# Reading an Interface Step by Step: A Minibinder on Superoxide Dismutase

## The starting design and how it sits

The target was a copper-zinc superoxide dismutase, an enzyme that converts superoxide into oxygen and hydrogen peroxide. The binder was a 79-residue minibinder with three helices and a three-stranded sheet. Every structure and every outcome below was computed, and nothing was measured at the bench.

Target sequence: MKQWIIAALAGCSALAVQAETLSVEVNAVTAQGIGESVGNVKIETSDYGLVFRPELSGLQPGAHGFHLHAKGSCEPAEVDGKPTAAGAATGHWDPKNSGKHGEPWGDGHMGDLPALFVDSEGKASQPVLAPRLKSLGDIKGLALMVHQGGDNHADHPQPLGGGGARVACGVIE

Starting binder sequence: QSILDLLGLFSEEELEKYGVYNFKLFGLTPEEQLEKIKEASSKYYNSEPAKEKGHVIIQFDLEDKNGKIISFPMIKKIR

Predicted structure:
Amino acid sequence: MKQWIIAALAGCSALAVQAETLSVEVNAVTAQGIGESVGNVKIETSDYGLVFRPELSGLQPGAHGFHLHAKGSCEPAEVDGKPTAAGAATGHWDPKNSGKHGEPWGDGHMGDLPALFVDSEGKASQPVLAPRLKSLGDIKGLALMVHQGGDNHADHPQPLGGGGARVACGVIE
Amino acid sequence: QSILDLLGLFSEEELEKYGVYNFKLFGLTPEEQLEKIKEASSKYYNSEPAKEKGHVIIQFDLEDKNGKIISFPMIKKIR
């Protein structure tokens, strides 16, 4: 009866799939430059898309816009003649040239992620899912950005979901 | 406190009054998951509690192939 488990040829199909991971160091940013570390975000593959697992601190409580930016730099740069925090990152990553800010599952910028939640102690530890992103390789070389404001996933009434100023940034290497 | 702690403190009826919802997406393909996320967003984004509070918070729970629960919020801040 135990020899009937020669269906061991069927048992090999249950291979464990191990998620690939990256860790992104995230720093505070201002118009004057890159500041101290606020922690890291681990990014892992899943059957559902990329999962972003923050371990951040020192942030303002509430919901924050959370986006991939097209250039992998957190350095300040002038935008419209003004020194701008993480301005060298340029705009939200938009490889399909959608030209609009949208929902993480929608047809706007591919870099538009679910908003980051920061608790009353200034800590972010709740993961978010990016269902349109499948491969870590596709996001290497981009900048991961935390904004001061929240995100309504639209360009109205405020542009880019109302996130406003960039307050923390890390380069995805 | 995390958003998960908030979900544990109140009944579903109390949470809905604050524009907070929870959905379990167990046993779904990625495409089915995306459709459920879109459906929940559309249904609750314009709810009366969401308009009053200026936000909607939807907690999604996924179960992977190994039975591990992965929980994440989808937050839309309206005002």
């Amino acid at each position: 009866m135990k020899q009937w488990i020669i269906a061991a040829l069927a048992g090999c199909s249950a291979l464990a799939v191990q998620a690939e991971t990256l860790s992104v160091e995230v720093n505070a940013v201002t118009a004057q430059g890159i500041g101290e570390s606020v922690g890291n975000v681990k990014i892992e593959t899943s059957d559902y898309g990329l999962v972003f697992r923050p371990e951040l601190s020192g942030l303002q409580p509430g919901a924050h816009g959370f986006h991939l930016h097209a250039k992998g730099s957190c350095e300040p740069a002038e935008v419209d003649g003004k020194p701008t925090a993480a301005g060298a990152a340029t705009g939200h990553w938009d490889p399909k040239n959608s030209g609009k800010h949208g929902e993480p599952w929608g047809d706007g910028h591919m870099g538009d992620l679910p908003a980051l939640f920061v608790d009353s102690e200034g800590k972010a530890s709740q993961p978010v899912l990016a269902p349109r992103l499948k491969s870590l390789g596709d996001i290497k070389g981009l900048a991961l950005m935390v904004h001061q404001g929240g995100d309504n996933h639209a360009d109205h009434p405020q542009p880019l979901g109302g996130g406003g100023a960039r307050v923390a940034c890390g380069v995805i290497e | 406190q995390s958003i998960l702690d908030l979900l544990g403190l109140f009944s579903e009826e109390e949470l809905e009054k604050y524009g907070v919802y929870n959905f379990k997406l167990f046993g779904l393909t990625p495409e089915e998951q995306l459709e459920k996320i879109k459906e929940a967003s559309s249904k609750y984004y314009n709810s009366e509690p969401a308009k009053e509070k200026g936000h909607v918070i939807i907690q999604f729970d996924l179960e992977d192939k190994n039975g591990k629960i992965i929980s994440f919020p989808m937050i839309k801040k309206i005002r």

In the starting model, helix 3 and the last strand did much of the work. From helix 3, the binder's Leu34, Ile37, Lys38 and Ser41 lay against the target's Trp105, and Ser41 also hydrogen-bonded to the target's Glu103. On strand 3, Phe72 met the target's Leu129, Pro73 met Gln126, Met74 met Trp105 and Pro114, and Ile75 met Phe117. The backbone of Lys77 paired with that of the target's Asp151. At another edge, the binder's Leu62 and the backbone of Glu63 engaged the target's Tyr48, while Lys65 formed a salt bridge with Asp47. Helix 1 added Ile3 against Phe117 and Leu4 against Gln126.

Each step below tried one or more edits on the current lead, meaning the best design so far.

## The edge by Tyr48

Step 1 put arginine in place of Tyr45 and alanine in place of Lys65. Tyr45, on helix 3, had no steady contact with the target; Lys65, in a loop, held the salt bridge with the target's Asp47. The pair was evaluated for its effect on binding, and the predicted call was unfavorable. The current lead stayed as it was. Neither new side chain could be placed reliably. Alanine has no charge to offer Asp47, which probably hurt, though the two edits cannot be separated here.

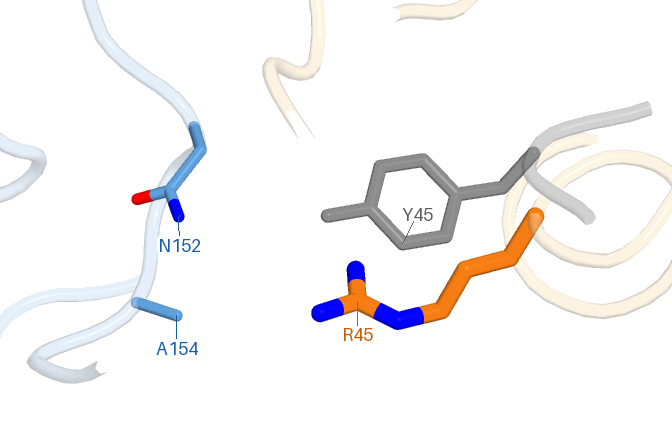
Arginine in place of the binder's Tyr45, near the target's Asn152 and Ala154, with the old side chain gray, the new one orange and the target's residues blue. Only one of the repeated predictions is pictured each time, with dashes for its possible hydrogen bonds; a bond that most other predictions lack is treated as absent in the text.

Step 2 put tyrosine in place of Leu62, a strand 2 residue whose greasy side chain rested on the target's Tyr48. The binder with this edit was predicted to underperform the current lead, so leucine stayed. The model gave no dependable position for the new ring. A likely reason is size: tyrosine is bulkier than leucine and may not have fitted the same space.

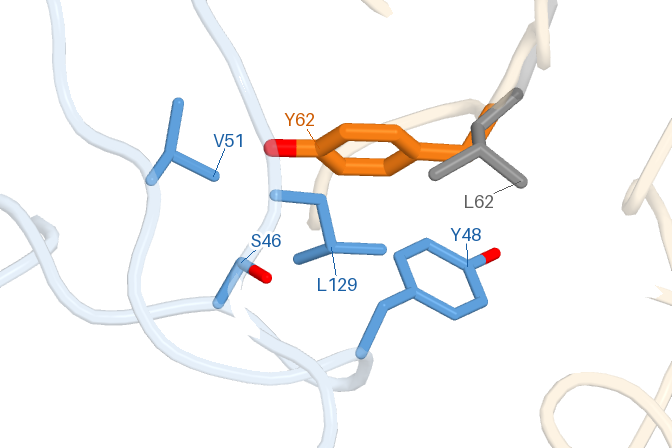
Tyrosine in place of the binder's Leu62, with the target's Ser46, Tyr48, Val51 and Leu129.

Step 3 put glutamate in place of Ala40, on helix 3, and leucine in place of Ile57, on strand 2. Neither old residue had a steady contact with the target. The pair was worth a look, because it was predicted to improve binding, and both edits were carried into the current lead. The new residues made no steady contact either. Elsewhere, the binder's Phe10 and Tyr18 now leaned on the target's Phe117, but the contacts do not show how the edits brought that about.

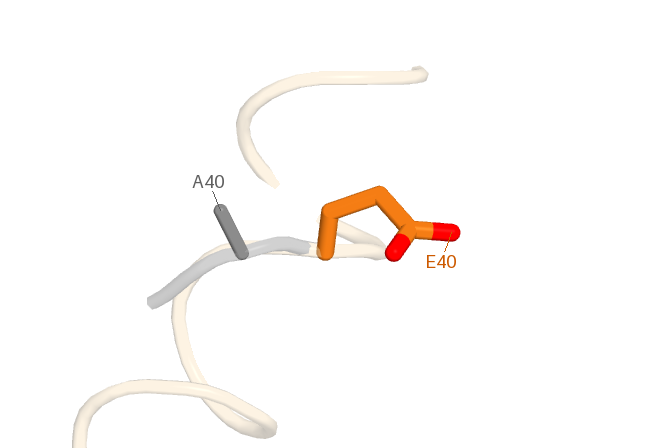
Glutamate in place of the binder's Ala40, with no target residue close enough to be drawn.

Step 4 put lysine in place of Leu62 and tryptophan in place of Pro73. Leu62 still covered the target's Tyr48, and Pro73, on strand 3, sat against Gln126. The doubly edited variant was predicted to lose a great deal of affinity, and neither edit was kept. No trustworthy placement emerged for either residue. Lysine swaps a greasy surface for a charged one beside Tyr48, which may account for part of the loss; the share due to tryptophan is unknown.

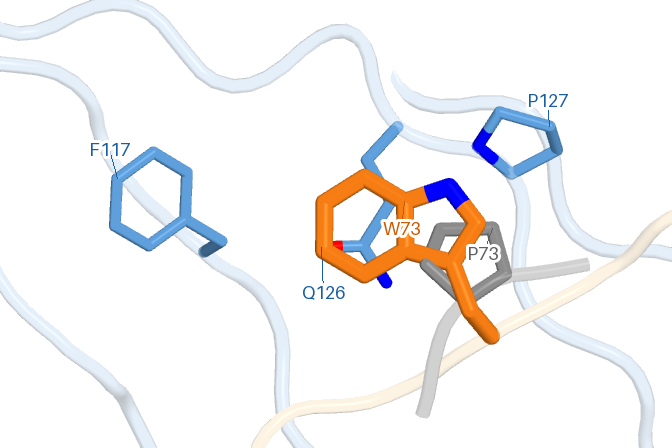
Tryptophan in place of the binder's Pro73, laid onto the earlier design's pose, with the target's Phe117, Gln126 and Pro127.

## Helix 2 and the ground around Phe117

Step 5 put alanine in place of Glu14. This helix 2 residue lay against the target's Phe117 and its side chain hydrogen-bonded to the backbone of Ser120, but it also brought a negative charge close to the target's Asp119. In the modelled complex, the alanine variant was predicted to bind less favorably than the current lead, which kept its glutamate. The new residue had no clear position. Alanine is probably too short to replace the lost contacts, even though it removes the charge clash.

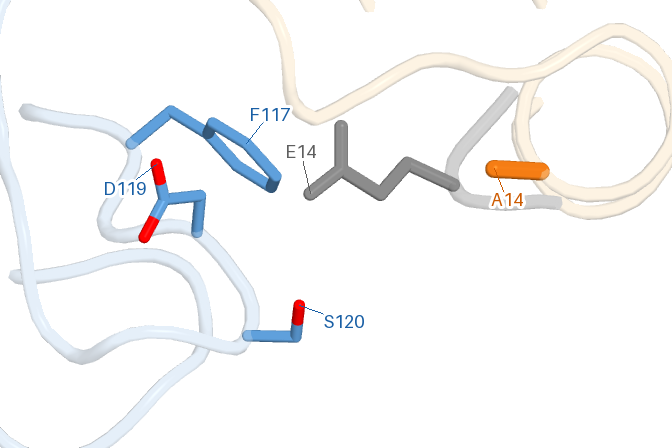
Alanine in place of the binder's Glu14, laid onto the earlier design's pose, with the target's Phe117, Asp119 and Ser120.

Step 6 made three edits: lysine in place of Glu16, glutamine in place of Met74 and proline in place of Ile75. Glu16, on helix 2, had no steady target contact. On strand 3, Met74 covered the target's Trp105 and Ile75 covered Phe117. As long as these edits were included, the binder was predicted to fall far behind the current lead, so all three were dropped. None of the new residues could be located with confidence. Proline sits poorly in a strand and may have disturbed this one, but the trial does not isolate it.

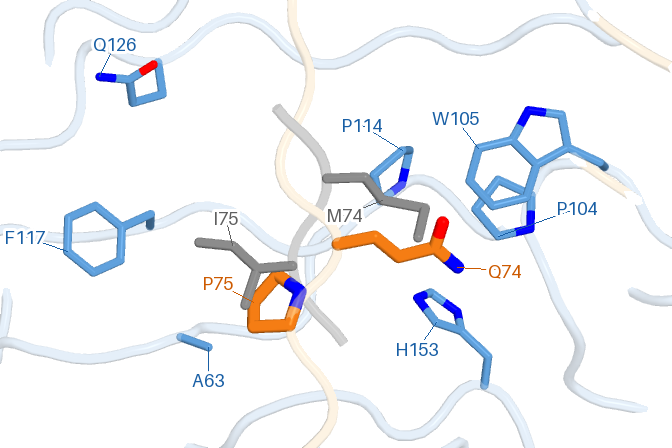
Proline in place of the binder's Ile75 and glutamine in place of Met74, with the target's Ala63, Pro104, Trp105, Pro114, Phe117, Gln126 and His153.

Step 7 put phenylalanine in place of Tyr18 and glutamate in place of Ser41. Tyr18, on strand 1, lay against the target's Phe117; Ser41, on helix 3, lay against Trp105. The pair was evaluated for its effect on binding, and the predicted call was strongly unfavorable. The current lead kept both original residues. The model could not settle either replacement. Glutamate at position 41 would bring a negative charge near the target's Glu103, a plausible cost, though phenylalanine may share the blame.

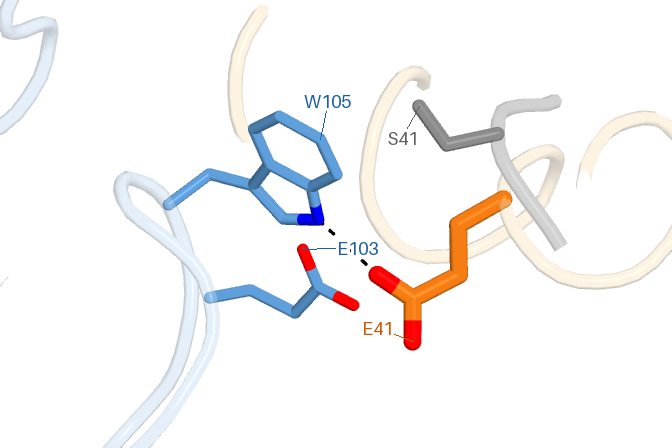
Glutamate in place of the binder's Ser41, with the target's Glu103 and Trp105.

## Helix 3 and Trp105

Step 8 put lysine in place of Tyr45. In the current lead, this tyrosine had come to rest against the target's Trp105. The binder with lysine was predicted to underperform the current lead, and Tyr45 was retained. The lysine had no well-defined position. The probable loss is the aromatic ring, a natural partner for tryptophan. This was a single edit, so the predicted drop belongs to it alone.

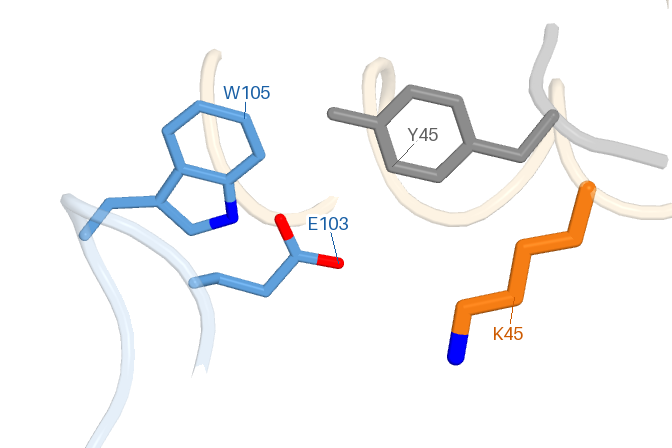
Lysine in place of the binder's Tyr45, laid onto the earlier design's pose, with the target's Glu103 and Trp105.

Step 9 put glutamate in place of Tyr45, asparagine in place of Glu63 and serine in place of Asp64. Tyr45 still met the target's Trp105, while Glu63 and Asp64, on strand 2, each used their backbone to hydrogen-bond to the target's Tyr48. The set was worth a look, because it was predicted to impair binding severely. None of it was carried forward. All three new residues were left without a reliable pose. Losing the ring at position 45 again offers a likely partial reason, but the effects of the other two edits remain tangled with it.

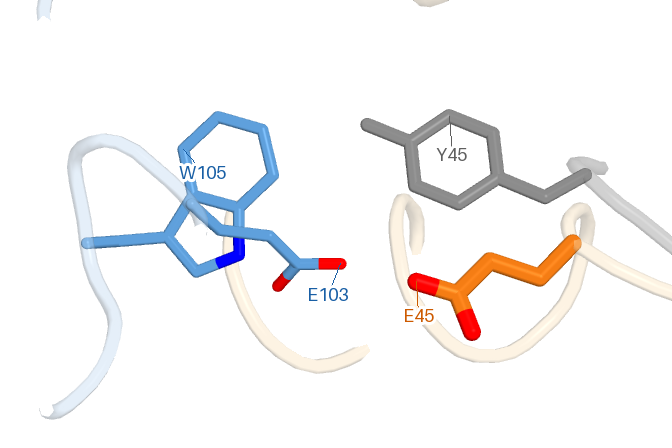
Glutamate in place of the binder's Tyr45, with the target's Glu103 and Trp105.

Step 10 put threonine in place of Glu14 and aspartate in place of Pro30. Glu14 had the same contacts with Phe117 and Ser120 as before, and the same uneasy closeness to Asp119; Pro30, on helix 3, touched the target's Asp47. The variant was predicted to lose affinity, and the current lead was unchanged. Neither replacement settled into a believable position. Aspartate at position 30 would place like charge beside Asp47, which may have contributed.

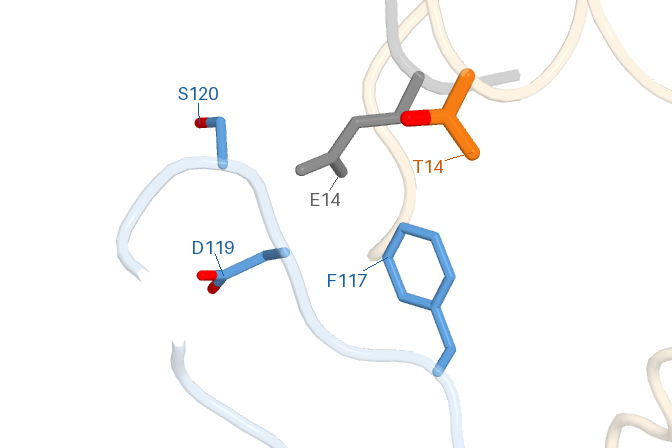
Threonine in place of the binder's Glu14, with the target's Phe117, Asp119 and Ser120.

## The last strand and its neighbors

Step 11 put isoleucine in place of both Phe10 and Pro73. Phe10, in a loop, lay against the target's Phe117, and Pro73 against Gln126. In the modelled complex, this variant was predicted to bind far more favorably than the current lead, and both edits were adopted. Ile10 kept the contact with Phe117. Ile73 kept Gln126 and added backbone-to-backbone hydrogen bonding with the target's Pro127. Leu6 also reached Gln126, Leu57 reached Phe117, and Tyr18's side chain hydrogen-bonded to the backbone of Ala63. Isoleucine suits a strand better than proline does, a likely part of the gain, though Ile10 arrived with it.

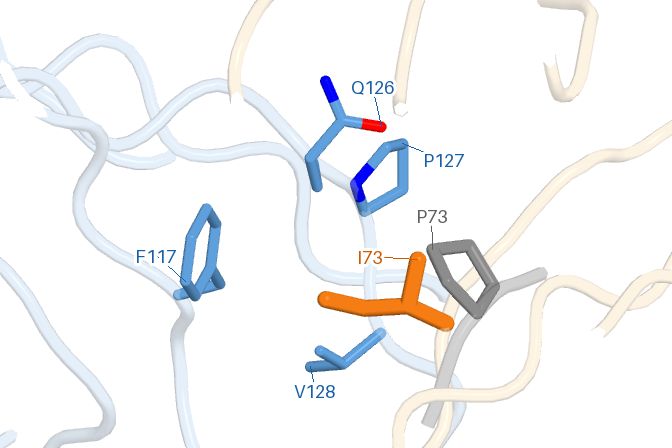
Isoleucine in place of the binder's Pro73, with the target's Phe117, Gln126, Pro127 and Val128.

Step 12 put tyrosine in place of Ile37, a helix 3 residue resting on the target's Trp105. As long as tyrosine was included, the binder was predicted to track the current lead closely, and isoleucine was kept. Tyr37 touched Leu129 and Pro131 as well as Trp105. The backbone of Leu9 gained hydrogen bonding with Ser120, and Lys77 gained contact with Gly150. Against that, Tyr18 lost its hydrogen bond to Ala63 and Lys76 lost a salt bridge with Glu103. The gains and losses may have roughly cancelled.

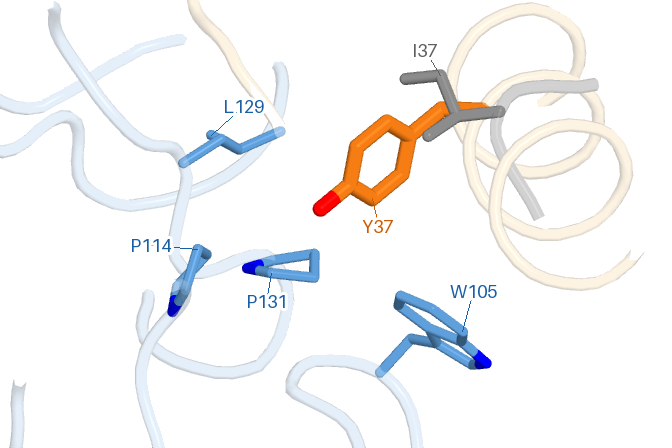
Tyrosine in place of the binder's Ile37, with the target's Trp105, Pro114, Leu129 and Pro131.

Step 13 put asparagine in place of Met74, whose side chain covered the target's Pro104, Trp105 and Pro114. The edit was evaluated for its effect on binding, and the predicted call was favorable. Asparagine joined the current lead. It kept only light contact with Trp105 and Pro114, so the contacts do not explain the improvement.

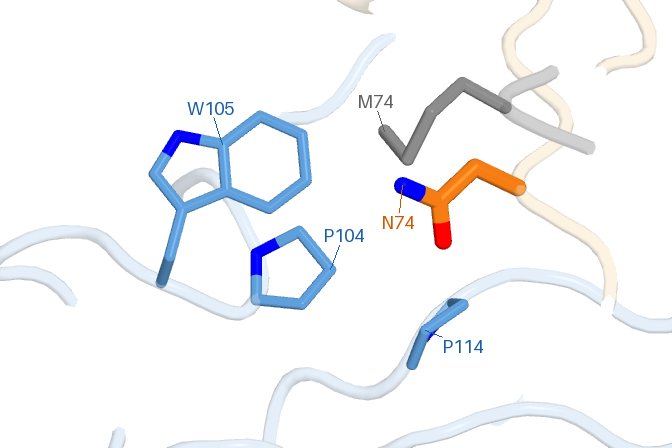
Asparagine in place of the binder's Met74, with the target's Pro104, Trp105 and Pro114.

Step 14 put phenylalanine in place of Glu14, leucine in place of Phe23 and isoleucine in place of Phe72. Glu14 by now only grazed the target's Pro61 and Gly62. Phe23, on strand 1, had no steady contact, and Phe72 lay across Pro127, Val128 and Leu129. The binder with all three edits was predicted to outbind the current lead, and all three were kept. Phe14 now lay against Phe117, Leu23 still touched nothing steadily, and Ile72 held the same three residues as before. Leu6 also reached Phe117 and Leu34 reached Tyr48, while Tyr18 left Phe117 and Ile70 left Tyr48. An aromatic ring facing Phe117 probably helped, but the credit cannot be divided.

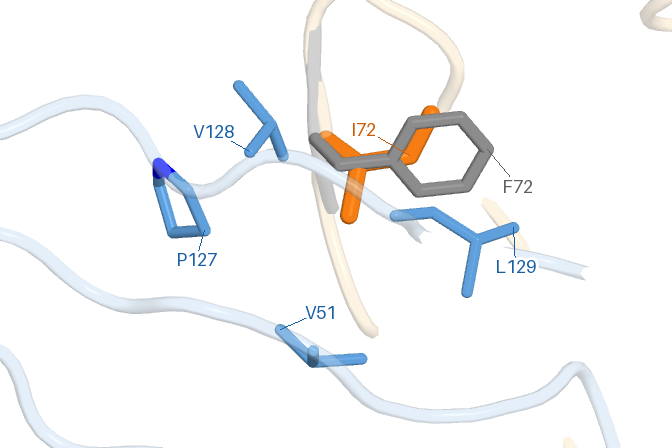
Isoleucine in place of the binder's Phe72, with the target's Val51, Pro127, Val128 and Leu129.

Step 15 put arginine in place of Lys77, whose backbone paired with that of the target's Asp151. The edit was worth a look, because it was predicted to leave binding essentially unmoved, and lysine stayed in the current lead. Arginine kept the backbone pairing, and its side chain added a hydrogen bond to the backbone of Gly161. Both residues carry a positive charge, which may be why so little changed.

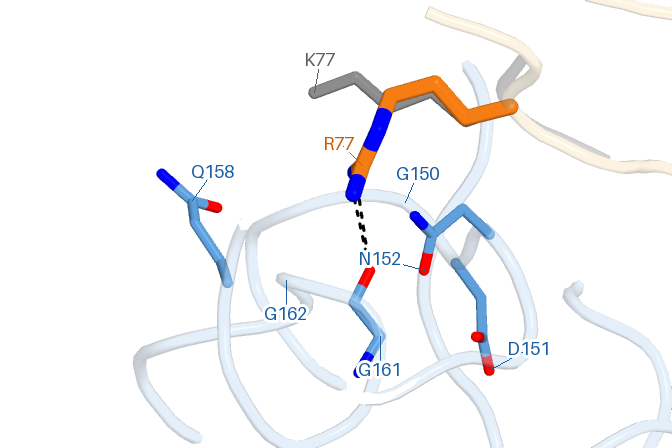
Arginine in place of the binder's Lys77, with the target's Gly150, Asp151, Asn152, Gln158, Gly161 and Gly162.

## Tyr48 again, and the first strand

Step 16 put asparagine in place of Leu9, phenylalanine in place of Leu62 and tyrosine in place of Asp64. Leu9, on helix 1, touched the target's Asp119; Leu62 covered Tyr48; and the backbone of Asp64 hydrogen-bonded to Tyr48. The triple variant was predicted to lose much of its affinity, and the current lead kept all three original residues. The new ones had no dependable placement. Phenylalanine is larger than leucine and may have crowded the space by Tyr48, but any of the three edits could have done harm.

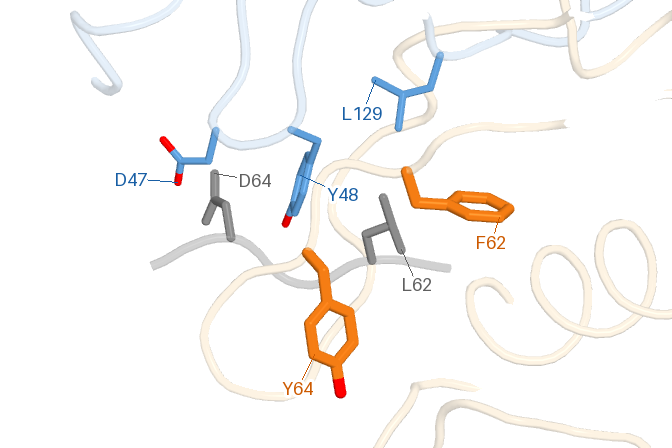
Tyrosine in place of the binder's Asp64 and phenylalanine in place of Leu62, laid onto the earlier design's pose, with the target's Asp47, Tyr48 and Leu129.

Step 17 put valine in place of Tyr18, whose side chain hydrogen-bonded to the backbone of the target's Ala63. In the modelled complex, the valine variant was predicted to bind more favorably than the current lead, and it was carried forward. Val18 made no steady contact. Ser11 now touched Ser120, and Asp64 came near the like-charged Asp47. A lost hydrogen bond would not suggest a gain, so the contacts leave this result unexplained.

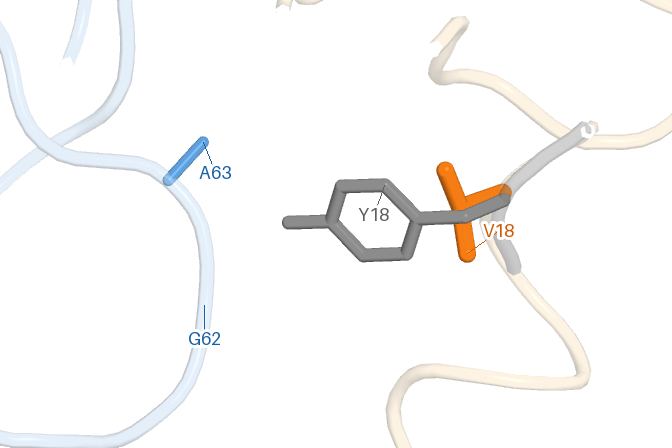
Valine in place of the binder's Tyr18, with the target's Gly62 and Ala63.

## The final design

The design from step 17 was the overall best, predicted to bind far better than the start. It carried nine changes: Ile10, Phe14, Val18, Leu23, Glu40, Leu57, Ile72, Ile73 and Asn74.

Final binder sequence: QSILDLLGLISEEFLEKVGVYNLKLFGLTPEEQLEKIKEESSKYYNSEPAKEKGHVLIQFDLEDKNGKIISIINIKKIR

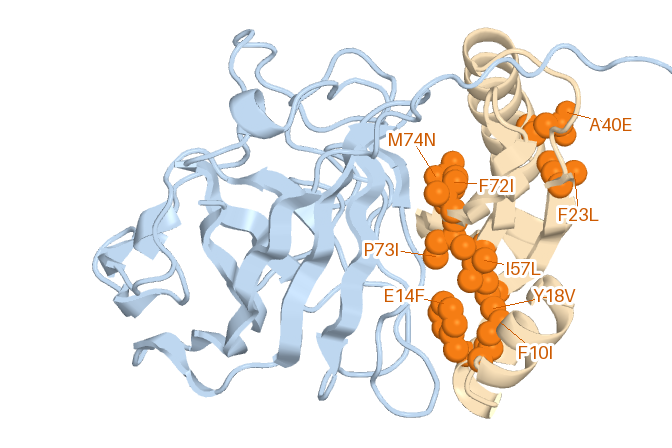
The whole final complex, with the target pale blue, the binder pale orange and the side chains that differ from the start shown as orange spheres.

## What this target wants from a binder

The predictions favored greasy side chains around the target's Phe117. In the final model, the binder's Leu6, Ile10, Phe14, Leu57 and Ile75 gathered there. Position 14 was the most instructive: alanine alone was predicted to weaken binding, threonine did no better in company, and phenylalanine appeared in a set that improved it.

Along strand 3, they favored residues at ease in a strand. Ile72 covered Pro127, Val128 and Leu129, while Ile73 met Gln126 and paired with the backbone of Pro127. Proline at position 75 and tryptophan at position 73 each appeared in a set that fared far worse, though neither was tested alone. At position 77, lysine and arginine looked interchangeable.

Facing Trp105, they favored a tyrosine at position 45. Lysine alone was predicted to be worse there, and arginine and glutamate fared badly in combinations. Position 37 tolerated isoleucine or tyrosine. Beside Tyr48, leucine was the best choice tried at position 62: tyrosine alone lost ground, as did sets containing lysine or phenylalanine.

Charge deserved care. The target's Glu103 and Asp47 are acidic, so a positive partner such as Lys76, which met Glu103 in the final model, makes sense. Added acids at positions 30, 41 and 45 all appeared in losing variants, always alongside other edits. The salt bridge from Lys65 to Asp47 was present at the start but absent from the final interface, so its value remains uncertain.

Finally, contacts did not tell the whole story. Asparagine at position 74 and valine at position 18 were each predicted to help on their own while touching the target less. A larger footprint is therefore a useful guide, but not a guarantee.